Shaping a minibinder for a Bacteroidia O-methyltransferase

How does a small protein hold on to a surface where greasy and charged side chains lie side by side? Burying nonpolar groups is favorable, but a polar group stripped of water needs a new partner. A mostly helical site on an O-methyltransferase from Bacteroidia poses this problem for a 65-residue minibinder. Every structure here is predicted, and each verdict on binding is computed from those models, not measured.

Target sequence: MEWNAELEEYMMAHSEPEPAVLAELRRATHLQVMRPRMLSGNMQGQFLKLICRMTGAKRVLEIGTYTGYAAISMALALPEGGKLYTIDINDEIEDFTRAYIEKSGLGEKICFLLGDACTVIPTLEEQFDVVFIDADKRQYSDYYRLVFDKLRPGGIIIADDVLWEGKVVKEARDAQTKGILDFNERVAADERVEKVILPVRHGLMLIRKK

Starting binder: MREYRKLTEEELEELYEIYRKHQEDYPMENGKPLFSSFEELIEFMNAIPNAALHYLLKFLRRRYL

Computed backbone of the complex, before any changes:
Amino acid sequence: MEWNAELEEYMMAHSEPEPAVLAELRRATHLQVMRPRMLSGNMQGQFLKLICRMTGAKRVLEIGTYTGYAAISMALALPEGGKLYTIDINDEIEDFTRAYIEKSGLGEKICFLLGDACTVIPTLEEQFDVVFIDADKRQYSDYYRLVFDKLRPGGIIIADDVLWEGKVVKEARDAQTKGILDFNERVAADERVEKVILPVRHGLMLIRKK
Amino acid sequence: MREYRKLTEEELEELYEIYRKHQEDYPMENGKPLFSSFEELIEFMNAIPNAALHYLLKFLRRRYL
């Protein structure tokens, strides 16, 4: 789907306003990077928050913390006693991310874990209601395998970037494209789940465990 | 986590030089400058957590100075 500035402004005007802490985080992130489409915006943040509310999520897992934007968005939906675990291997911006988690007021709900997700996920003794995957495209199938038994029946996996800039229908087969193709084929063939790819941003797959 | 702080005069001079000289490369959002004025940029930088300010100043110096 092609968007233009007018449609984007219209959608923003008819959606929940961006929380102030997330607007600040987004602007601070843009100062660090020249490519704003790498940061989730309010539209995806509000979508993730609504999914968490609609499912009554109390336990959420995020793979790929980055600046903490999505983690904060989802944690805003959590009830008292709710917990979100977010995992990132990259420690370069750890202090930046922790500062915004603290400023959000959600520090008691958000557990930021620094490490390799494939190593960290097996150590988590939780049953998750929602899992958000937005990390190493080469490992999406590994993340899927590791989280599946930790996801409650009826729980949701949301995988971002599943169309990978459109490369999934091209001839080039770099490692990231191969990883996404493998993940998409595994999920499509998996009769234990309901699934759909939405043409939102770079492709968003919703996966529901039966 | 450290407290908030105001920019020093040296930091203000550095930011002004970046703002003035690099407007074509300056962060854009939806085809518009991320900040509408130097005063808005300064207000923003004075309001963010010190850990974030430190990180952003380090990045901007490396990128533009």

Each round mutates the incumbent, the best binder so far, and is judged against it. Mutations carry forward only when the variant becomes the incumbent.

Round 1. In the binder's third helix, L56 rests against target A28, L31 and Q32, while L60 grazes target L31. What do L56K and L60Y do together?

Result: The variant is a far poorer predicted binder, with no reliable placement on the target. Burying a lysine charge in a largely nonpolar patch is a likely cause, though the bulkier tyrosine may contribute.

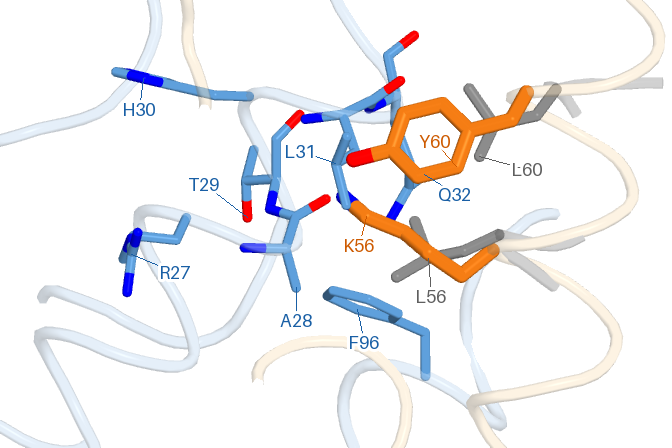
L56K and L60Y overlaid on the incumbent's pose near target A28, L31 and Q32, with old side chains gray, new ones orange and target residues blue. These views use one predicted model apiece and draw its polar contacts as dashes; the text follows the consensus of the predictions, so the two can differ.

Round 2. Binder loop residue Y4 touches target K103, and A52 in the third helix sits against target F96 and Y100. How do Y4N and A52R fare?

Result: The pair is predicted to impair binding severely, and the complex is uncertain. Arginine probably cannot fit where a methyl group meets aromatic rings, and losing the tyrosine may add to the cost.

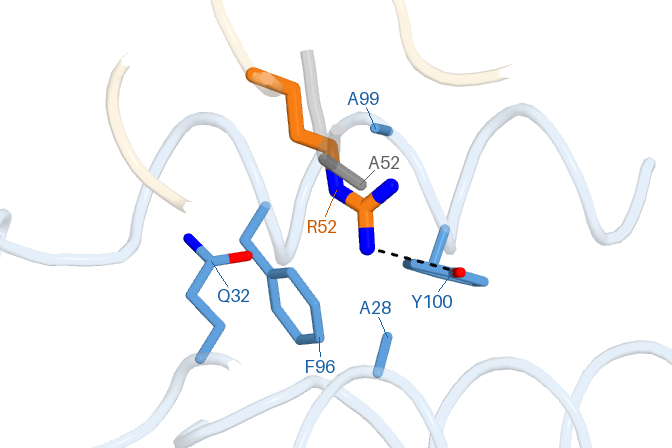
A52R beside target F96, A99 and Y100.

Round 3. Binder loop residue E29 forms a salt bridge with target R26 and touches target H30. What happens when E29D accompanies L56Q, which replaces the leucine facing target A28, L31 and Q32?

Result: The modelled interaction gets weaker, leaving no dependable pose. The shorter aspartate may reach its partner less well, or glutamine may be too polar for the leucine's place.

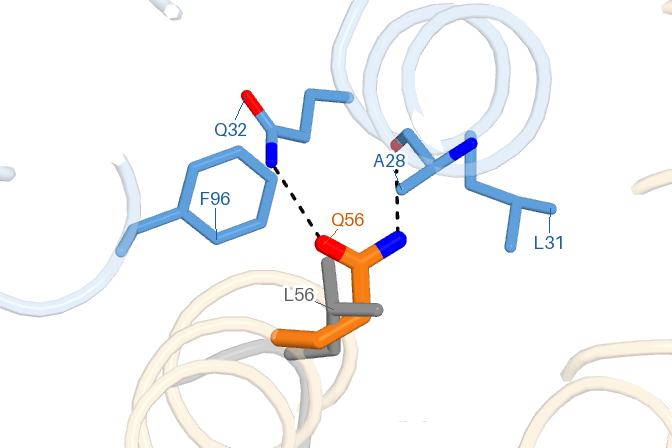
L56Q among target A28, L31, Q32 and F96.

Round 4. E40, in the binder's second helix, pairs with target R27, as binder E29 does with target R26. What follows from E29D with E40Y?

Result: This variant underperforms badly in silico, and its position on the target is unresolved. Removing one acid and shortening another plausibly disrupts pairing with the neighboring arginines.

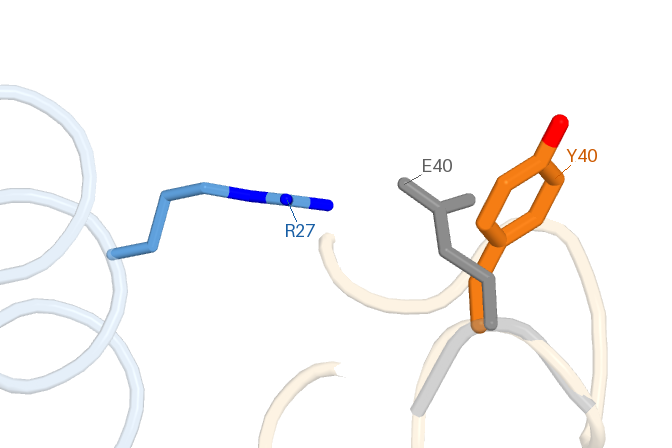
E40Y near target R27, overlaid on the incumbent's pose.

Round 5. A47, in the binder's second helix, hydrogen bonds through its backbone to target K103, and binder L60 lies at the edge of target L31. How do A47I and L60V compare with the incumbent?

Result: The variant is expected to be a weaker binder, with no trustworthy pose to explain why. Both new side chains branch close to the backbone, which may strain their helices.

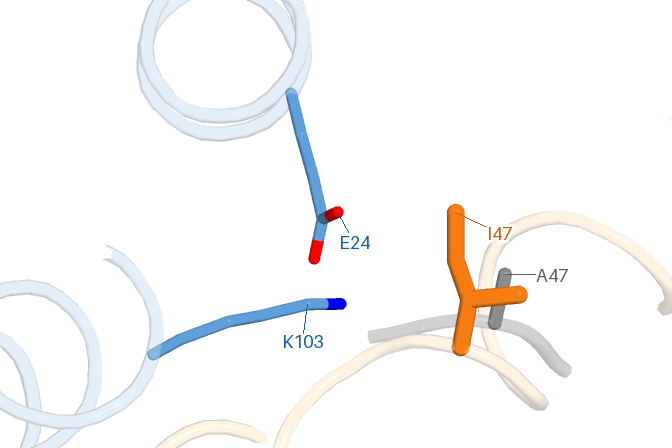
A47I with target E24 and K103.

Round 6. Binder A52 presents just a methyl group to target F96 and Y100. What does A52I do by itself?

Result: The modelled interaction gets much weaker, and no convincing complex forms. Since nonpolar isoleucine fares badly, as did the variant carrying arginine, the likely constraint is size.

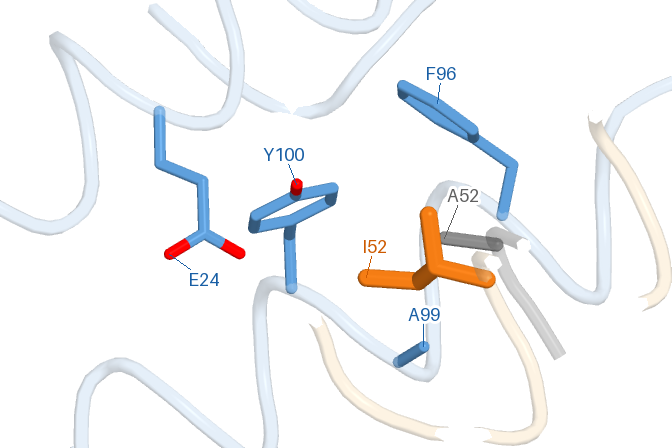
A52I beside target F96, A99 and Y100.

Round 7. In the binder's loops, L34 touches target H30 and L31 and makes a backbone hydrogen bond to target R27, while P49 nestles against target A99, Y100 and K103. What comes of L34Q with P49M?

Result: A much weaker binder is expected, and its pose is unreliable. Glutamine gives up nonpolar surface and methionine gives up proline's rigidity, so either could be responsible.

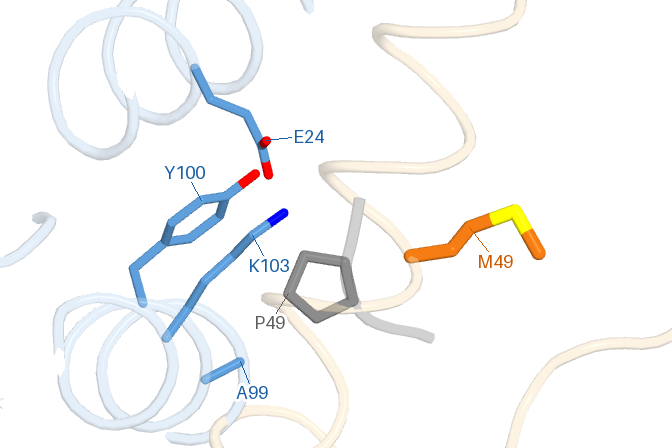
P49M near target A99, Y100 and K103, overlaid on the incumbent's pose.

Round 8. Binder loop residue Y26 brushes target M34, and the backbone of binder A47 bonds to target K103. What is the effect of Y26E with A47N?

Result: Predicted binding is essentially unchanged, so the starting design stays the incumbent. E26 finds no lasting partner, and N47 keeps the bond to target K103, presumably because a backbone bond needs no particular side chain.

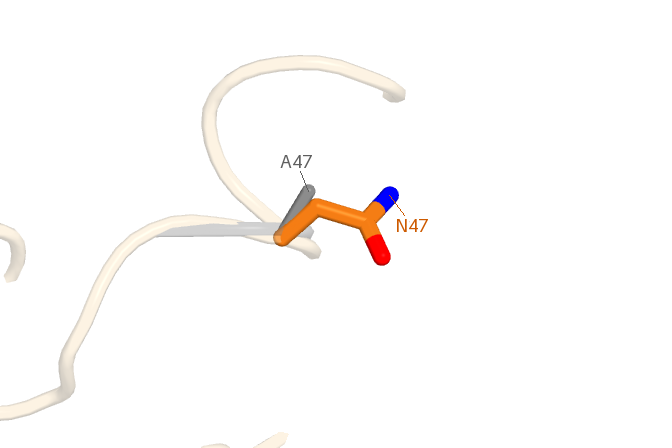
A47N, with no target residue close enough to draw.

Round 9. Binder Y26 skims target M34, and binder L56 meets target A28, L31 and Q32. How does the design respond to Y26F and L56I?

Result: It is a far better predicted binder and becomes the incumbent. F26 now lies against target L31, and I56 against target A28 and L31. Binder L41 also reaches target L31 as binder L34 leaves it, and binder F59 gains target M34. A snugger nonpolar enclosure of target L31 may explain the gain, but neither mutation can be credited alone.

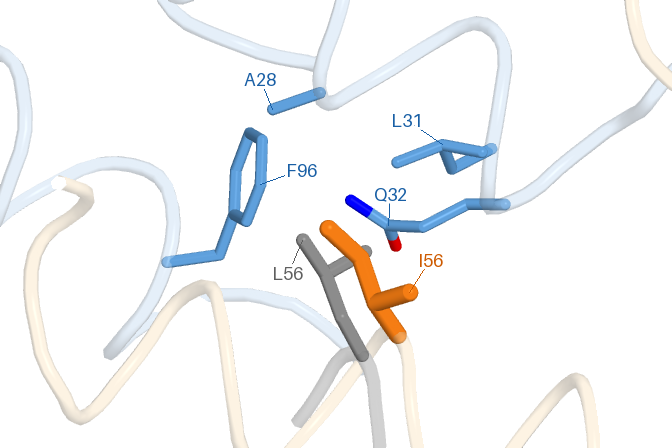
L56I among target A28, L31, Q32 and F96.

Round 10. Binder I56 covers target A28 and L31. What happens with I56T?

Result: This mutation is predicted to impair binding. T56 keeps target L31 and hydrogen bonds to target Q32, as does the backbone of binder A52. However, T56 loses target A28, and binder Y55 loses packing with target E92 and I93. The new polar bonds apparently do not repay the lost packing.

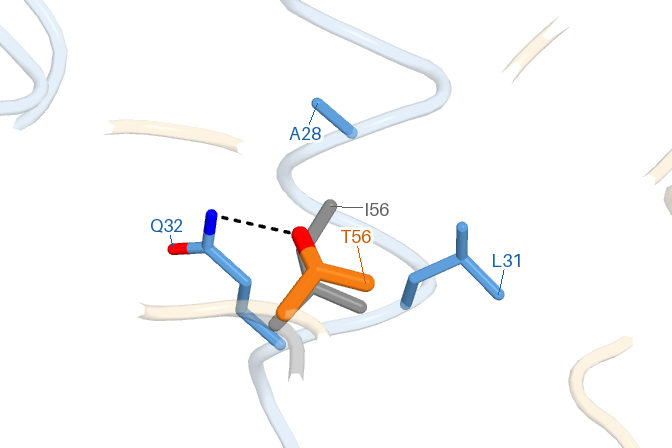
I56T with target A28, L31 and Q32.

Round 11. F44, in the binder's second helix, spreads across target E24, R27, A28 and L31, while binder E29 pairs with target R26. What do E29D and F44K bring?

Result: The variant is a much poorer predicted binder and has no well-defined pose. Lysine probably cannot replace the broad ring, and it puts positive charge beside target R27. E29D has appeared only alongside other mutations, so its own cost is unknown.

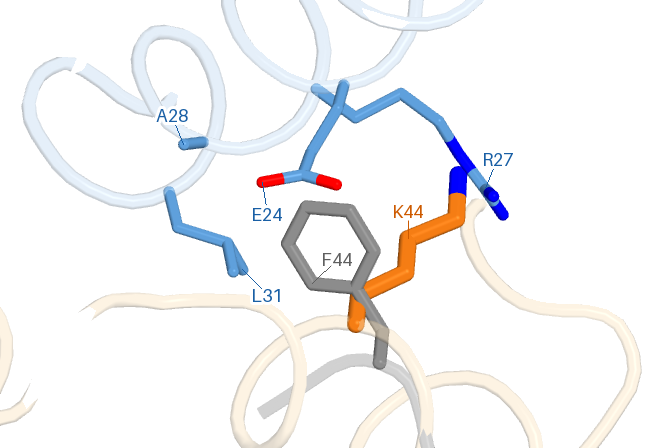
F44K near target E24, R27, A28 and L31, overlaid on the incumbent's pose.

Round 12. Binder loop residue K32 makes a salt bridge with target E9, and Y64 in the third helix lightly touches target M34. How do K32N and Y64V fare?

Result: The modelled interaction gets far weaker, and the binder cannot be placed with confidence. Asparagine cannot keep the charge pair, a plausible cause, although valine may also unsettle the helix end.

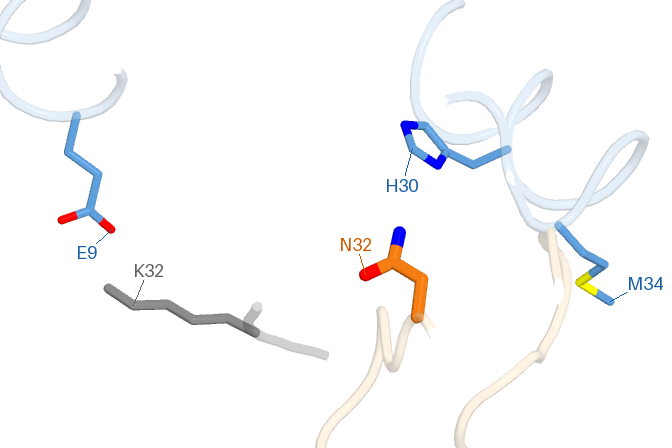
K32N near target E9, H30 and M34, overlaid on the incumbent's pose.

Round 13. Binder loop residue N30 just reaches target E8, and L41 in the second helix leans on target L31. What follows from N30Y with L41V?

Result: The pair underperforms by a wide margin in silico. Y30 still only grazes target E8, and V41 has no steady contact. Binder Y55 shifts from target E92 and F96 to target Q32. Shortening L41 may open a gap beside target L31, though the tyrosine could share the blame.

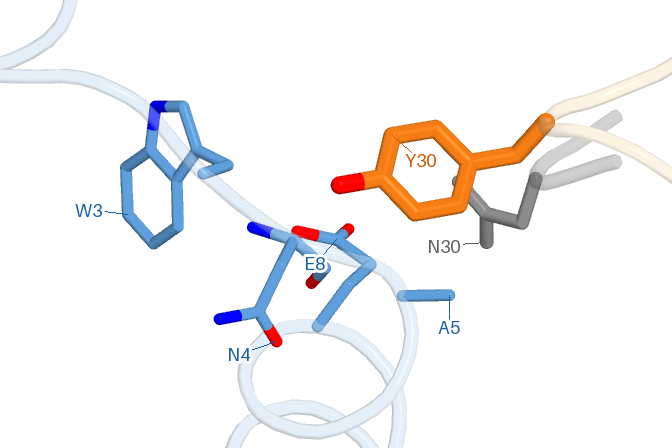
N30Y near target W3, N4, A5 and E8.

Round 14. E3, near the binder's amino terminus, has no regular partner on the target, while binder F26 contacts target L31. What do E3K and F26T do?

Result: The variant is expected to be a weaker binder. K3 gains a salt bridge with target E102, but T26 and binder P27 both lose target L31. A peripheral charge pair seems a poor trade for that nonpolar cover.

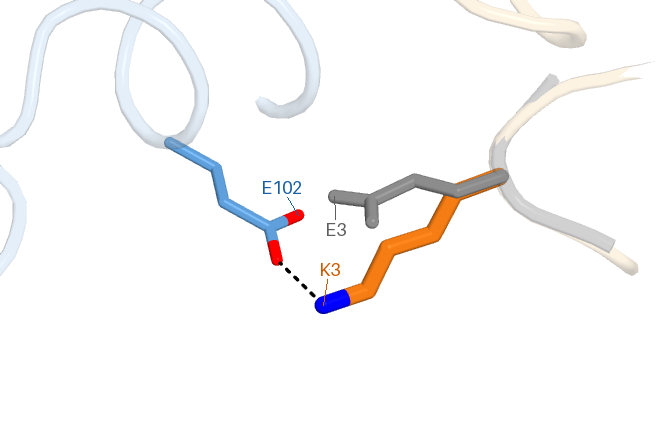
E3K with target E102.

Round 15. F59, in the binder's third helix, lies along target Q32, V33 and M34. What is the effect of F59Q?

Result: The mutation is predicted to improve binding and joins the incumbent. Q59 touches only target Q32, but binder R63 gains a hydrogen bond to that residue's backbone. Binder Y55 trades target F96 for Q32 and bonds to the side chain of target E92 instead of its backbone. A slimmer, polar residue probably lets its neighbors form these bonds.

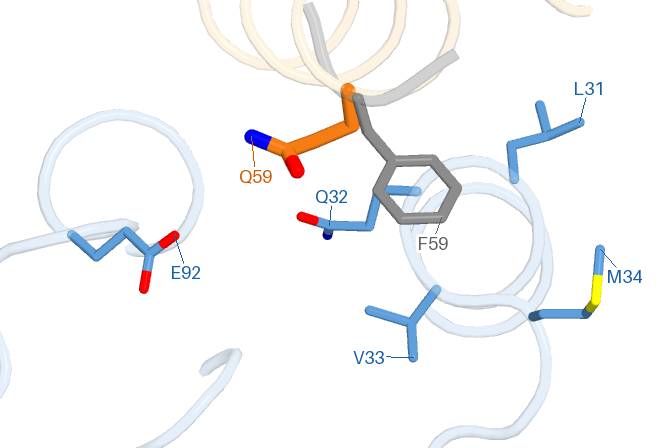
F59Q near target Q32, V33, M34 and E92.

Round 16. Binder loop residue F35 rests on target R27 and L31, and binder Y64 brushes target M34. What comes of F35L with Y64R?

Result: The modelled interaction gets much weaker, despite some new contacts elsewhere. L35 keeps target L31 but loses target R27, and R64 finds no stable partner. The ring's flat face may suit the target arginine better than leucine does, although both variants that replace Y64 also fare badly.

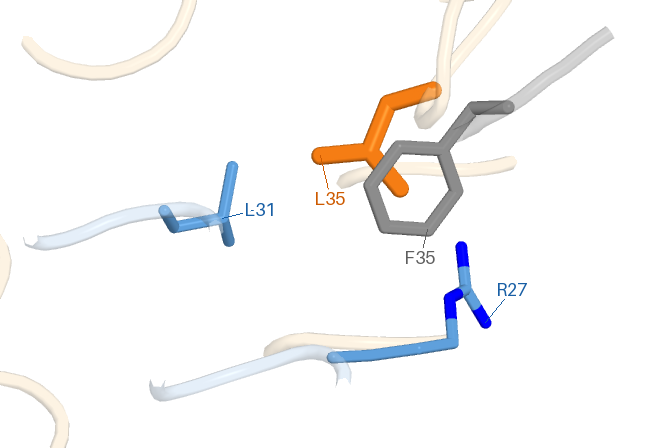
F35L with target R27 and L31.

Round 17. Neither L15 in the binder's first helix nor L53 in its third makes steady contact with the target. How do L15I and L53A fare?

Result: The variant outperforms the incumbent in silico and replaces it. I15 only grazes target L31, and A53 stays out of contact. Elsewhere, binder M1 meets target R98 and binder Y4 hydrogen bonds to target D95, while binder P27, E29 and L34 give up some packing. The binder may settle differently, since contacts at the mutated positions do not explain the gain.

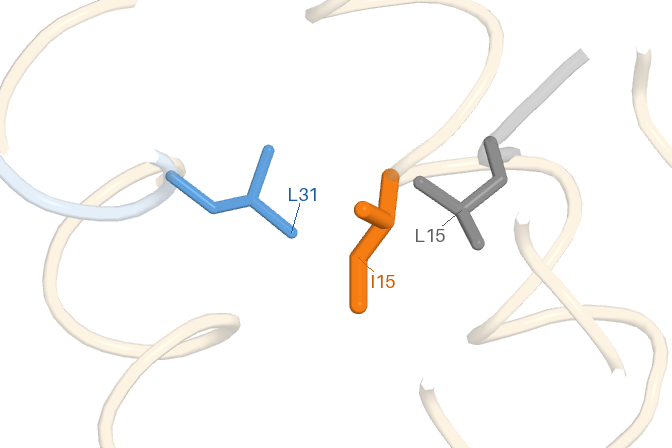
L15I with target L31.

Round 18. R63, in the binder's third helix, hydrogen bonds to the backbone of target Q32 and touches target V33 and M34. What does R63K do?

Result: Predicted binding holds about level, and the incumbent keeps its arginine. K63 retains only target M34, which suggests that the backbone bond is dispensable by this stage.

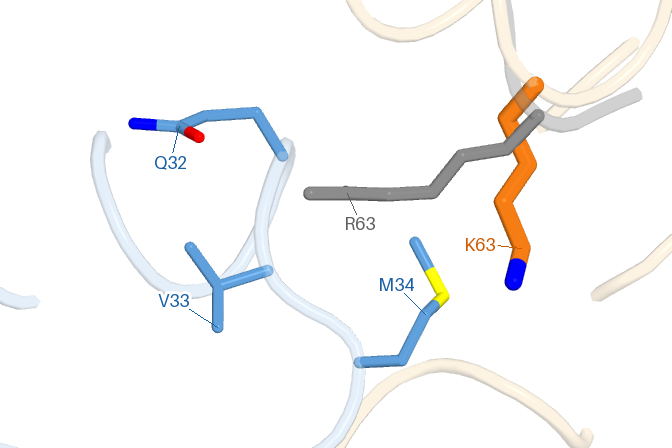
R63K beside target Q32, V33 and M34.

The best design in the series is the round 17 variant, carrying L15I, Y26F, L53A, L56I and F59Q. It is a far better predicted binder than the start, and its interface is modelled with confidence.

Final binder: MREYRKLTEEELEEIYEIYRKHQEDFPMENGKPLFSSFEELIEFMNAIPNAAAHYILKQLRRRYL

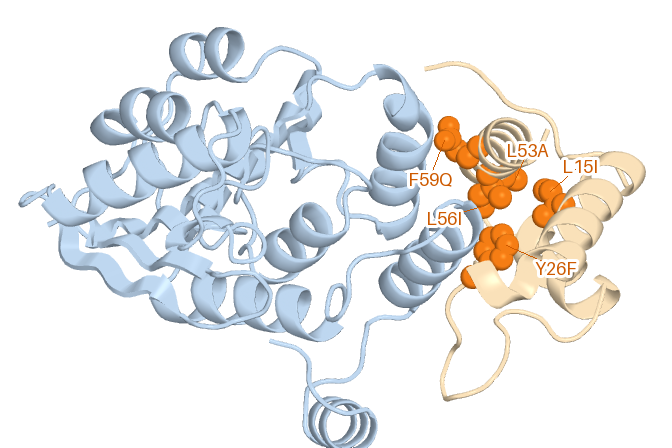
The whole final complex, with the target pale blue, the binder pale orange and side chains that differ from the start as orange spheres.

For this target, the predictions favor a nonpolar cradle around the helix bearing target R27, A28 and L31, built from aromatic rings at binder positions 19, 26, 35 and 44 and isoleucine at 56. Beside it, they favor a very small residue at binder position 52 against target F96 and Y100, with proline at 49 nearby. Around the rim, the favored designs keep binder E29 and E40 facing target R26 and R27, retain binder K32, and carry glutamine at 59 beside target Q32. Binder position 63 accepts arginine or lysine.

Single mutations give the clearest advice: the predictions disfavor bulk at binder position 52, a small polar residue at 56 and phenylalanine in place of glutamine at 59. With less certainty, the paired mutations argue against putting charge into the cradle, trimming F26, F35 or L41, and giving up nonpolar packing for an outlying salt bridge.